# Reading the interface of a minibinder and a Streptomyces protein

The target, an antibiotic biosynthesis monooxygenase family protein from an unclassified Streptomyces (possibly one domain of it): MIELADVDETSPYPKQLLEETGPVVLVNTIVAPDGKVAEVLAAWTQDSVYFKRQPGFISAQMHKGVGSSRALMNIAVWESAGHLHAALTSPEFAGAAERYPDGTVAHPHLYERLAVQGVCVG

The starting 90-residue minibinder: NEEEEKLKEKVEELSEALEFFIDLSQDAGLDADEALDAFFALLKDHIEEENSELFVKLFIEKAKEIKKNYGGDYSDALQTFIDKLEEFLQ

Here is the predicted structure of the unmutated complex.
Amino acid sequence: MIELADVDETSPYPKQLLEETGPVVLVNTIVAPDGKVAEVLAAWTQDSVYFKRQPGFISAQMHKGVGSSRALMNIAVWESAGHLHAALTSPEFAGAAERYPDGTVAHPHLYERLAVQGVCVG
Amino acid sequence: NEEEEKLKEKVEELSEALEFFIDLSQDAGLDADEALDAFFALLKDHIEEENSELFVKLFIEKAKEIKKNYGGDYSDALQTFIDKLEEFLQ
């Protein structure tokens, strides 16, 4: 099953999900076990079919690590942390973590876009 | 009935996932056989949970339709994938 590791231990992902926010960007780096990139991508694809139908979902973009990297990285946009939290805790999503091969580690974290005209476009 | 409709919904969900996964795997440059074996492993768990010949029959129909959209190594890998599903009906 997939395991989570915090990017910032002082602001762990589970606590971020409980914050009142506007739109958030989820950056989630997923490191596959050796020889298991295809299995991780398959599990993620099944998850993405579920997430794209949930209230507050805006977009997702999967990235593969350059070269022979075992890392995949998803950038997703949600209307709020609360929307993402509701999607993650739905009974419909129960057991999703078990679809990932043992030794898979994810590093999810939530961010808010910074908007500076001419520097940041978004 | 309700059980049959829920089963059809699961088939639609997983077949959509298969089609997206094949496209992502091609874009990522993954080997076709390795990719389809990975998806088969995931699907096998669902087959065992559903414990339903109807589930497998419906998924085979979807996989055959999906195969029409692909050529080369992925078409061949999808045929192997379909053959393995048909073994569950034996």

The site follows a helical stretch of the target from Ala38 to Arg53, bordered by Lys36, Lys64 and residues 98 to 101. The binder meets it mainly with helices 1 and 2. All structures and binding changes here are computed, and none has been checked by measurement. Each mutant is compared with its parent, the best design so far.

## The central helical face

Binder Ala38, in helix 2, rests against target Ala38 and Glu39. Is binding impaired by A38L?

Yes, the prediction is a severe impairment, with no reliable bound structure. Leucine is probably too bulky for this close approach.

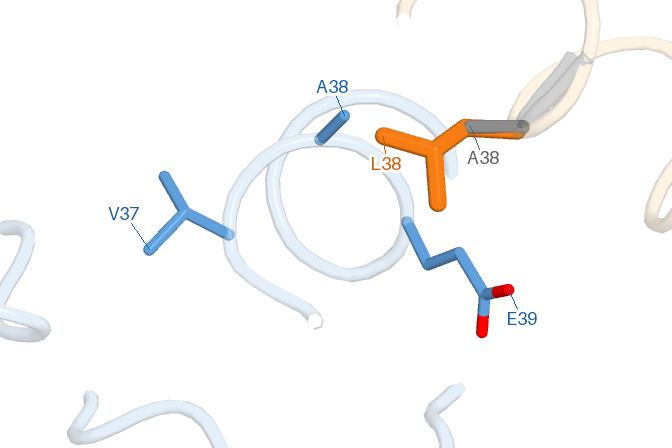
A38L, overlaid on the parent's pose near target Val37, Ala38 and Glu39, with the old side chain gray, the new one orange and target residues blue. Here and below, any dashes link polar atoms that lie close in one sampled model; the discussion ignores those that don't recur across predictions.

Binder Leu14, in helix 1, leans on target Gln46. Does binding survive L14T intact?

No, it is predicted to weaken. Threonine makes no lasting contact, probably being too short, and binder His46 loses its hydrogen bond to that same glutamine.

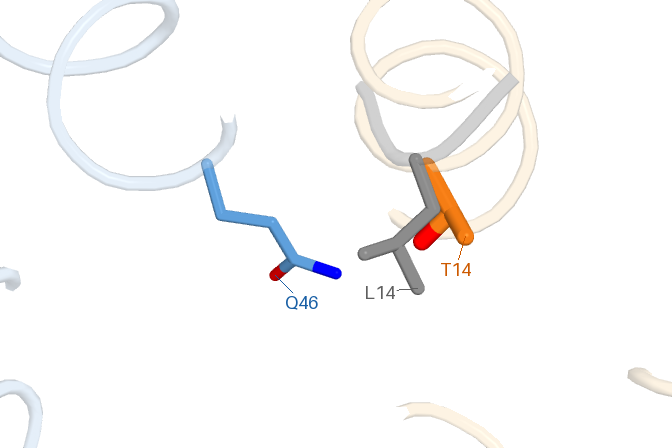
L14T beside target Gln46.

Binder Leu24, in helix 1, nestles against target Leu41, Trp44 and Thr45. Does L24N give better affinity than the parent has?

No, predicted affinity is far poorer, and no convincing complex forms. A polar amide likely suits this greasy patch badly.

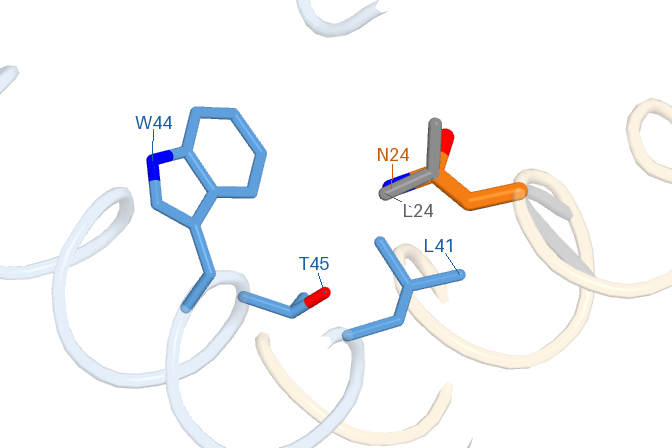
L24N beside target Leu41, Trp44 and Thr45.

Besides Leu14 and Leu24, helix 1 carries Glu16, which touches target Val49 and pairs with Lys52 and Arg53, and Phe21, which covers target Leu41, Ala42 and Thr45. How would L14K/E16V/F21L/L24I change the interaction?

It would weaken it, by prediction. Lys14 hydrogen-bonds to target Gln46, but Val16 forfeits the salt bridges, Leu21 keeps only target Ala42, and Ile24 shifts to target Trp44 and Met62. No single mutation can be blamed.

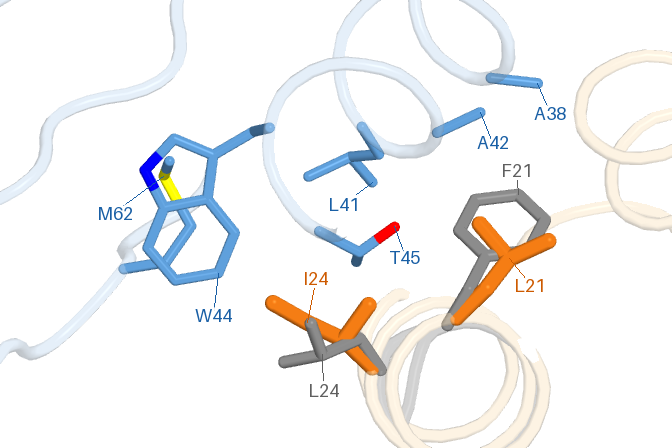
F21L and L24I amid target Leu41, Ala42, Trp44, Thr45 and Met62.

Binder Leu42, in helix 2, lies over target Ala42 and Ala43. Is L42A expected to keep, gain or lose binding?

It is expected to lose a great deal. Alanine still touches both residues, but binder Phe20 slips off target Lys52, and binder Leu24 off Trp44 and Thr45. Leucine's bulk may help seat the whole binder.

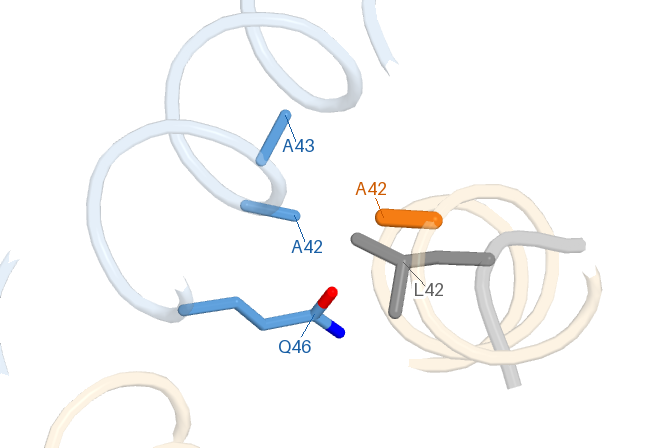
L42A beside target Ala42, Ala43 and Gln46.

Back at binder Leu24, on target Leu41, Trp44 and Thr45, is binding impaired by L24A?

Yes, predicted binding is impaired, though less than with asparagine. Alanine only grazes target Leu41. Leaving this patch uncovered seems to cost less than putting a polar group on it.

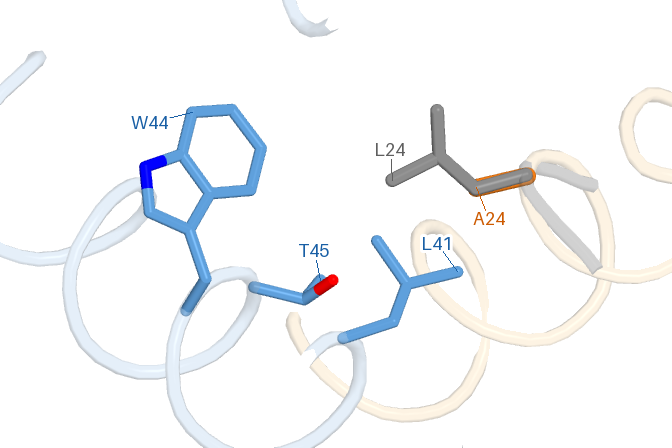
L24A beside target Leu41, Trp44 and Thr45.

## The flanks and the contact helices

Binder Glu16 pairs with target Lys52 and Arg53. Binder Asp27 has no steady partner, Ala28 brushes target Lys64, and Glu34 brushes target Ala38. Does binding survive E16R/D27F/A28L/E34D intact?

No, it is predicted to weaken sharply, leaving no dependable binding mode. Arginine facing positive target residues is a plausible cause, but the other mutations may contribute.

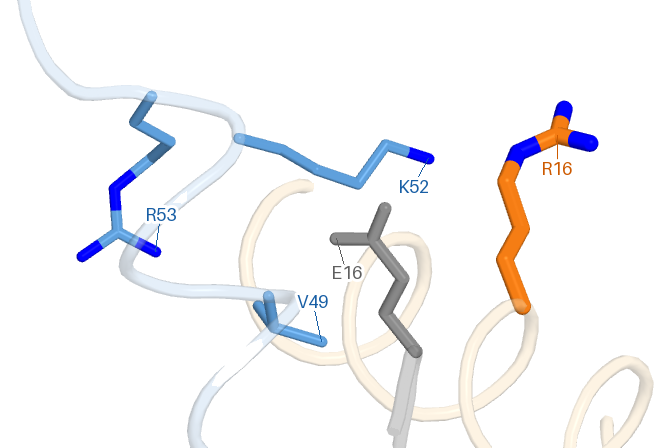
E16R beside target Val49, Lys52 and Arg53.

Binder Ala35, in helix 2, just reaches target Ala38. Does A35M give better affinity than the parent has?

No, computed affinity is much poorer. Methionine does settle against target Ala38, but binder Phe20 leaves target Val49 and Lys52, and binder Leu24 leaves Thr45. The added bulk may lever helix 1 out of place.

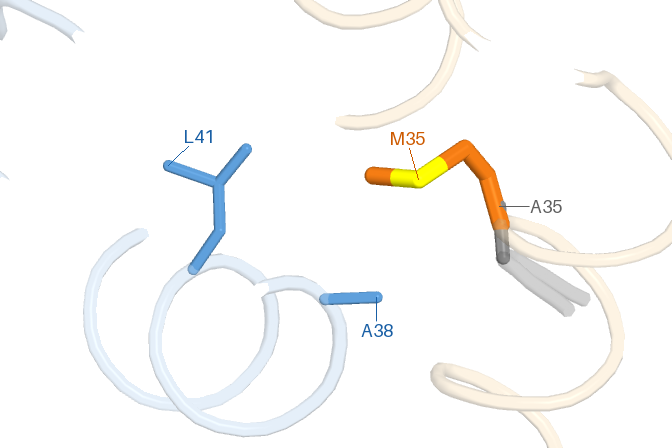
A35M beside target Ala38 and Leu41.

How would L42E, replacing the binder leucine over target Ala42 and Ala43, change the interaction?

It would weaken it in the model, though less than L42A does. The glutamate loses the packing and sits near target Glu39, which probably repels it. Its length may preserve some spacing that alanine cannot.

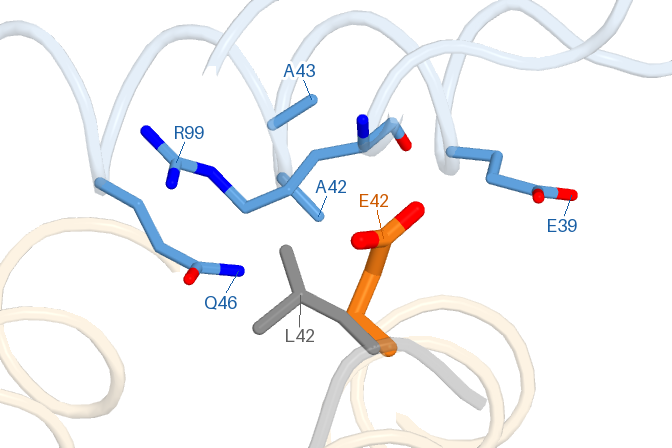
L42E amid target Glu39, Ala42, Ala43, Gln46 and Arg99.

Binder Phe21 spans target Leu41, Ala42 and Thr45. Is F21V likely to keep, gain or lose binding?

A large loss is predicted. Valine retains target Ala42 and Thr45 but misses Leu41, and the hydrogen bond from binder His46 to target Gln46 disappears. Hydrophobicity without the ring's reach appears insufficient.

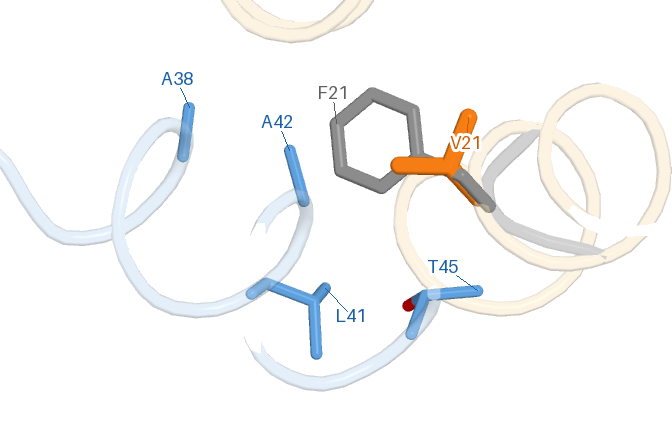
F21V beside target Ala38, Leu41, Ala42 and Thr45.

## Helices 2 and 4

Binder Asp45, in helix 2, has no consistent contact with the target. Is binding impaired by D45K?

Not at all; predicted binding is enhanced, and this mutant becomes the parent. Lysine hydrogen-bonds to the backbone of target Glu98, while binder Leu42 trades target Ala43 for Arg99. A long side chain ending in a hydrogen-bond donor likely reaches what aspartate cannot.

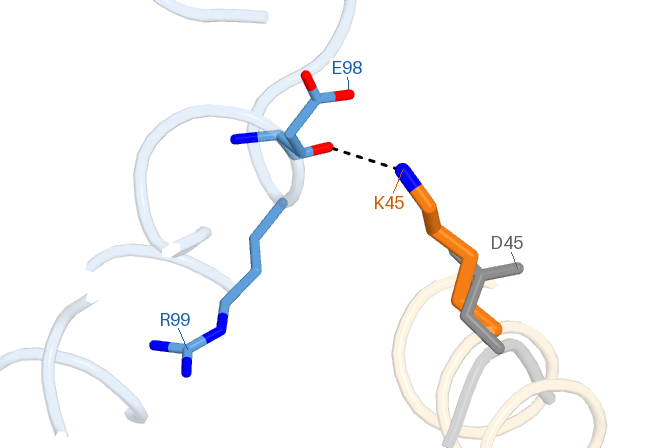
D45K beside target Glu98 and Arg99.

Binder Ala38 still lies against target Ala38 and Glu39. Does binding survive A38E intact?

No, it is predicted to fall steeply, with no credible docked structure. As with leucine, crowding is the likely problem, perhaps compounded by repulsion from target Glu39.

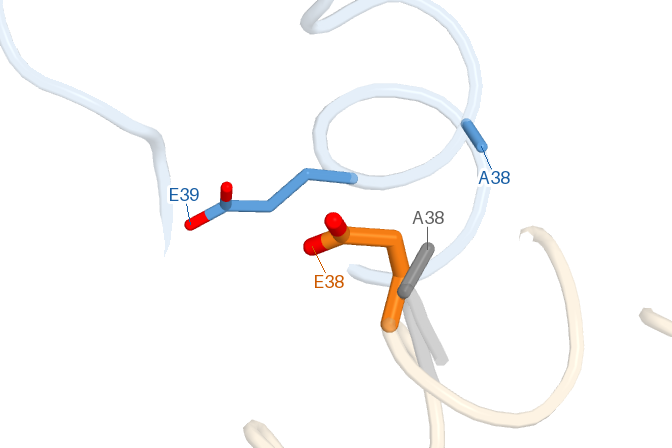
A38E beside target Ala38 and Glu39.

Binder Phe88, in helix 4, makes no steady target contact. Does F88L give better affinity than the parent has?

No, predicted affinity is about equal, and the parent stays. Leucine does not engage the target either, which probably explains the indifference.

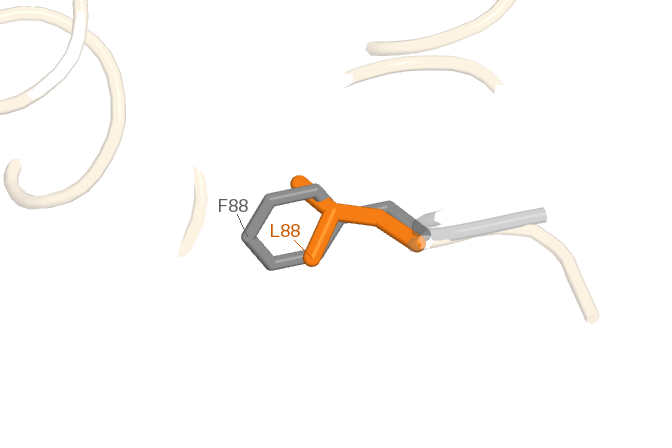
F88L, with no target residue near enough to be drawn.

## Across helices 1 to 3

Binder Ala17 touches target Thr45 and Gln46, Phe21 and Leu24 cover the patch around target Leu41, and Glu34 skims target Ala38. How would A17R/F21N/L24F/E34L change the interaction?

It would weaken it greatly, as modelled, and no trustworthy complex emerges. Losing the Phe21 ring fits the F21V result, but these mutations cannot be separated.

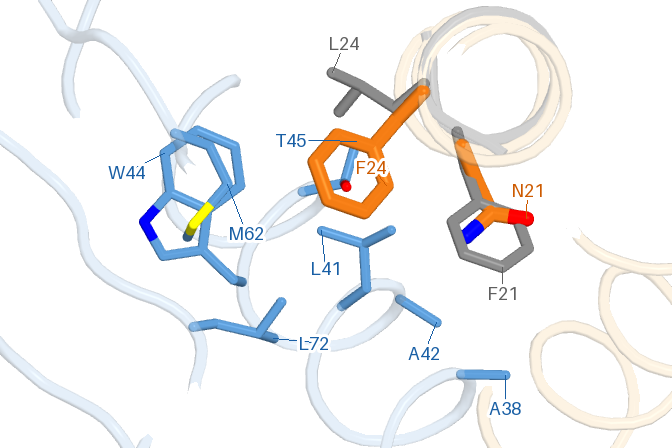
F21N and L24F, overlaid on the parent's pose near target Leu41, Ala42, Trp44 and Thr45.

Binder Lys45 hydrogen-bonds to the backbone of target Glu98. Should K45E keep, gain or lose binding?

It is expected to lose binding. Glutamate finds no stable partner, and binder Leu42 lets go of target Arg99. Since neither acidic residue engages here, lysine's amino group seems to matter.

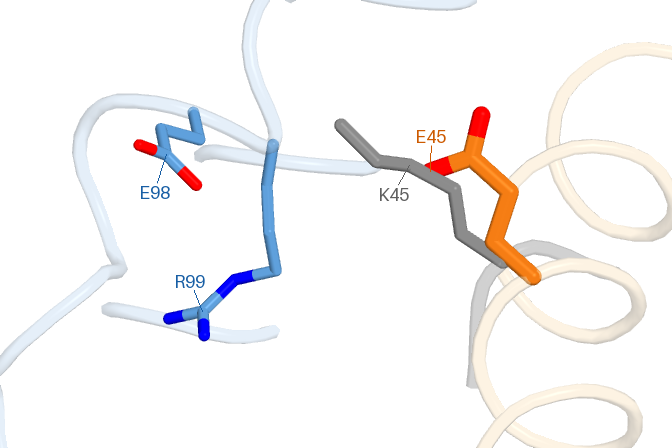
K45E beside target Glu98 and Arg99.

Binder Ala17, in helix 1, sits against target Thr45 and Gln46. Is binding impaired by A17N?

Yes, heavily, according to the prediction. Asparagine contacts target Gln46 and Val49, but binder Glu13 and Leu14 lose Gln46, and binder Glu16 loses Val49. The larger side chain probably pushes its neighbors away from the target.

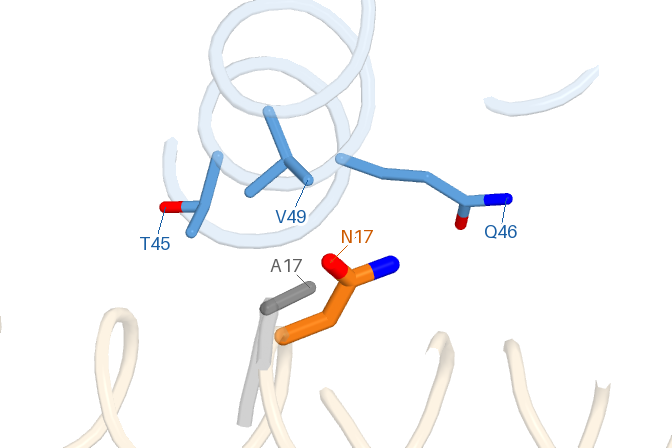
A17N beside target Thr45, Gln46 and Val49.

Binder His46 packs against and hydrogen-bonds to target Gln46, while binder Asp27, Ala41 and Lys57 have no regular target partners. Does binding survive D27Q/A41K/H46N/K57E intact?

Yes, and it is predicted to improve, so these mutations are kept. Lys41 forms a salt bridge with target Glu39, despite the like charge of target Lys36 nearby. Asn46 keeps the hydrogen bond, binder Lys45 now bonds to the backbone of target Arg99, and binder Leu42 regains target Ala43. Gln27 and Glu57 make no steady contact. The salt bridge may help, but no mutant isolates it.

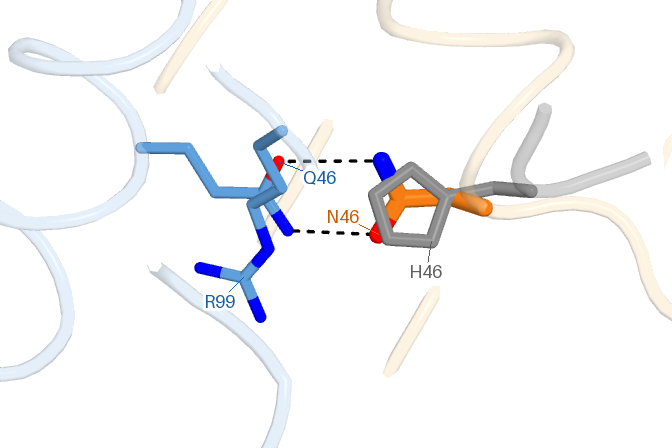
H46N beside target Gln46 and Arg99.

## What the target wants

The best design overall carries D27Q/A41K/D45K/H46N/K57E and is predicted to bind better than the start, with a confidently modelled interface.

Its sequence: NEEEEKLKEKVEELSEALEFFIDLSQQAGLDADEALDAFFKLLKKNIEEENSELFVELFIEKAKEIKKNYGGDYSDALQTFIDKLEEFLQ

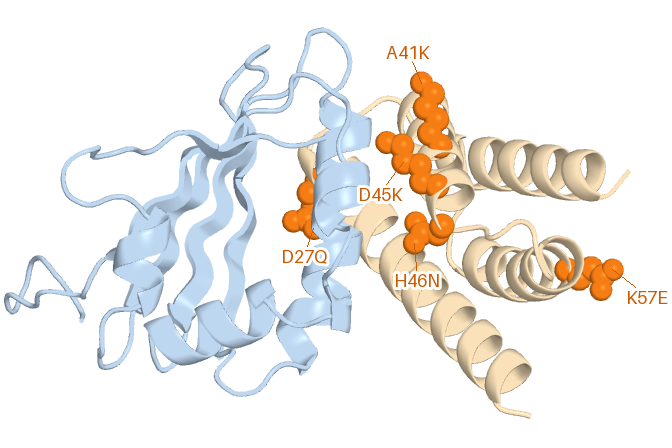
The final complex, with the target pale blue, the binder pale orange and side chains that differ from the start as orange spheres.

The predictions favor large hydrophobic side chains at the binder's center: Phe21 and Leu24 on the patch around target Leu41, Leu42 over target Ala42 and Ala43, and Leu14 against target Gln46. Binder Phe20 also covers target Thr45, Val49 and Lys52, though it is never mutated. Where the helices approach closely, at binder positions 17, 35 and 38, alanine beats every replacement tried.

At the edges, the models favor lysine at binder position 45, reaching the target backbone at Glu98 or Arg99. With evidence only from combined mutations, they also support binder Glu16 facing target Lys52 and Arg53, binder Lys41 facing target Glu39, and a hydrogen-bonding residue at binder position 46 facing target Gln46.

They argue against shrinking the central hydrophobic residues or making them polar, enlarging those alanines, and placing acidic side chains at binder positions 38, 42 or 45.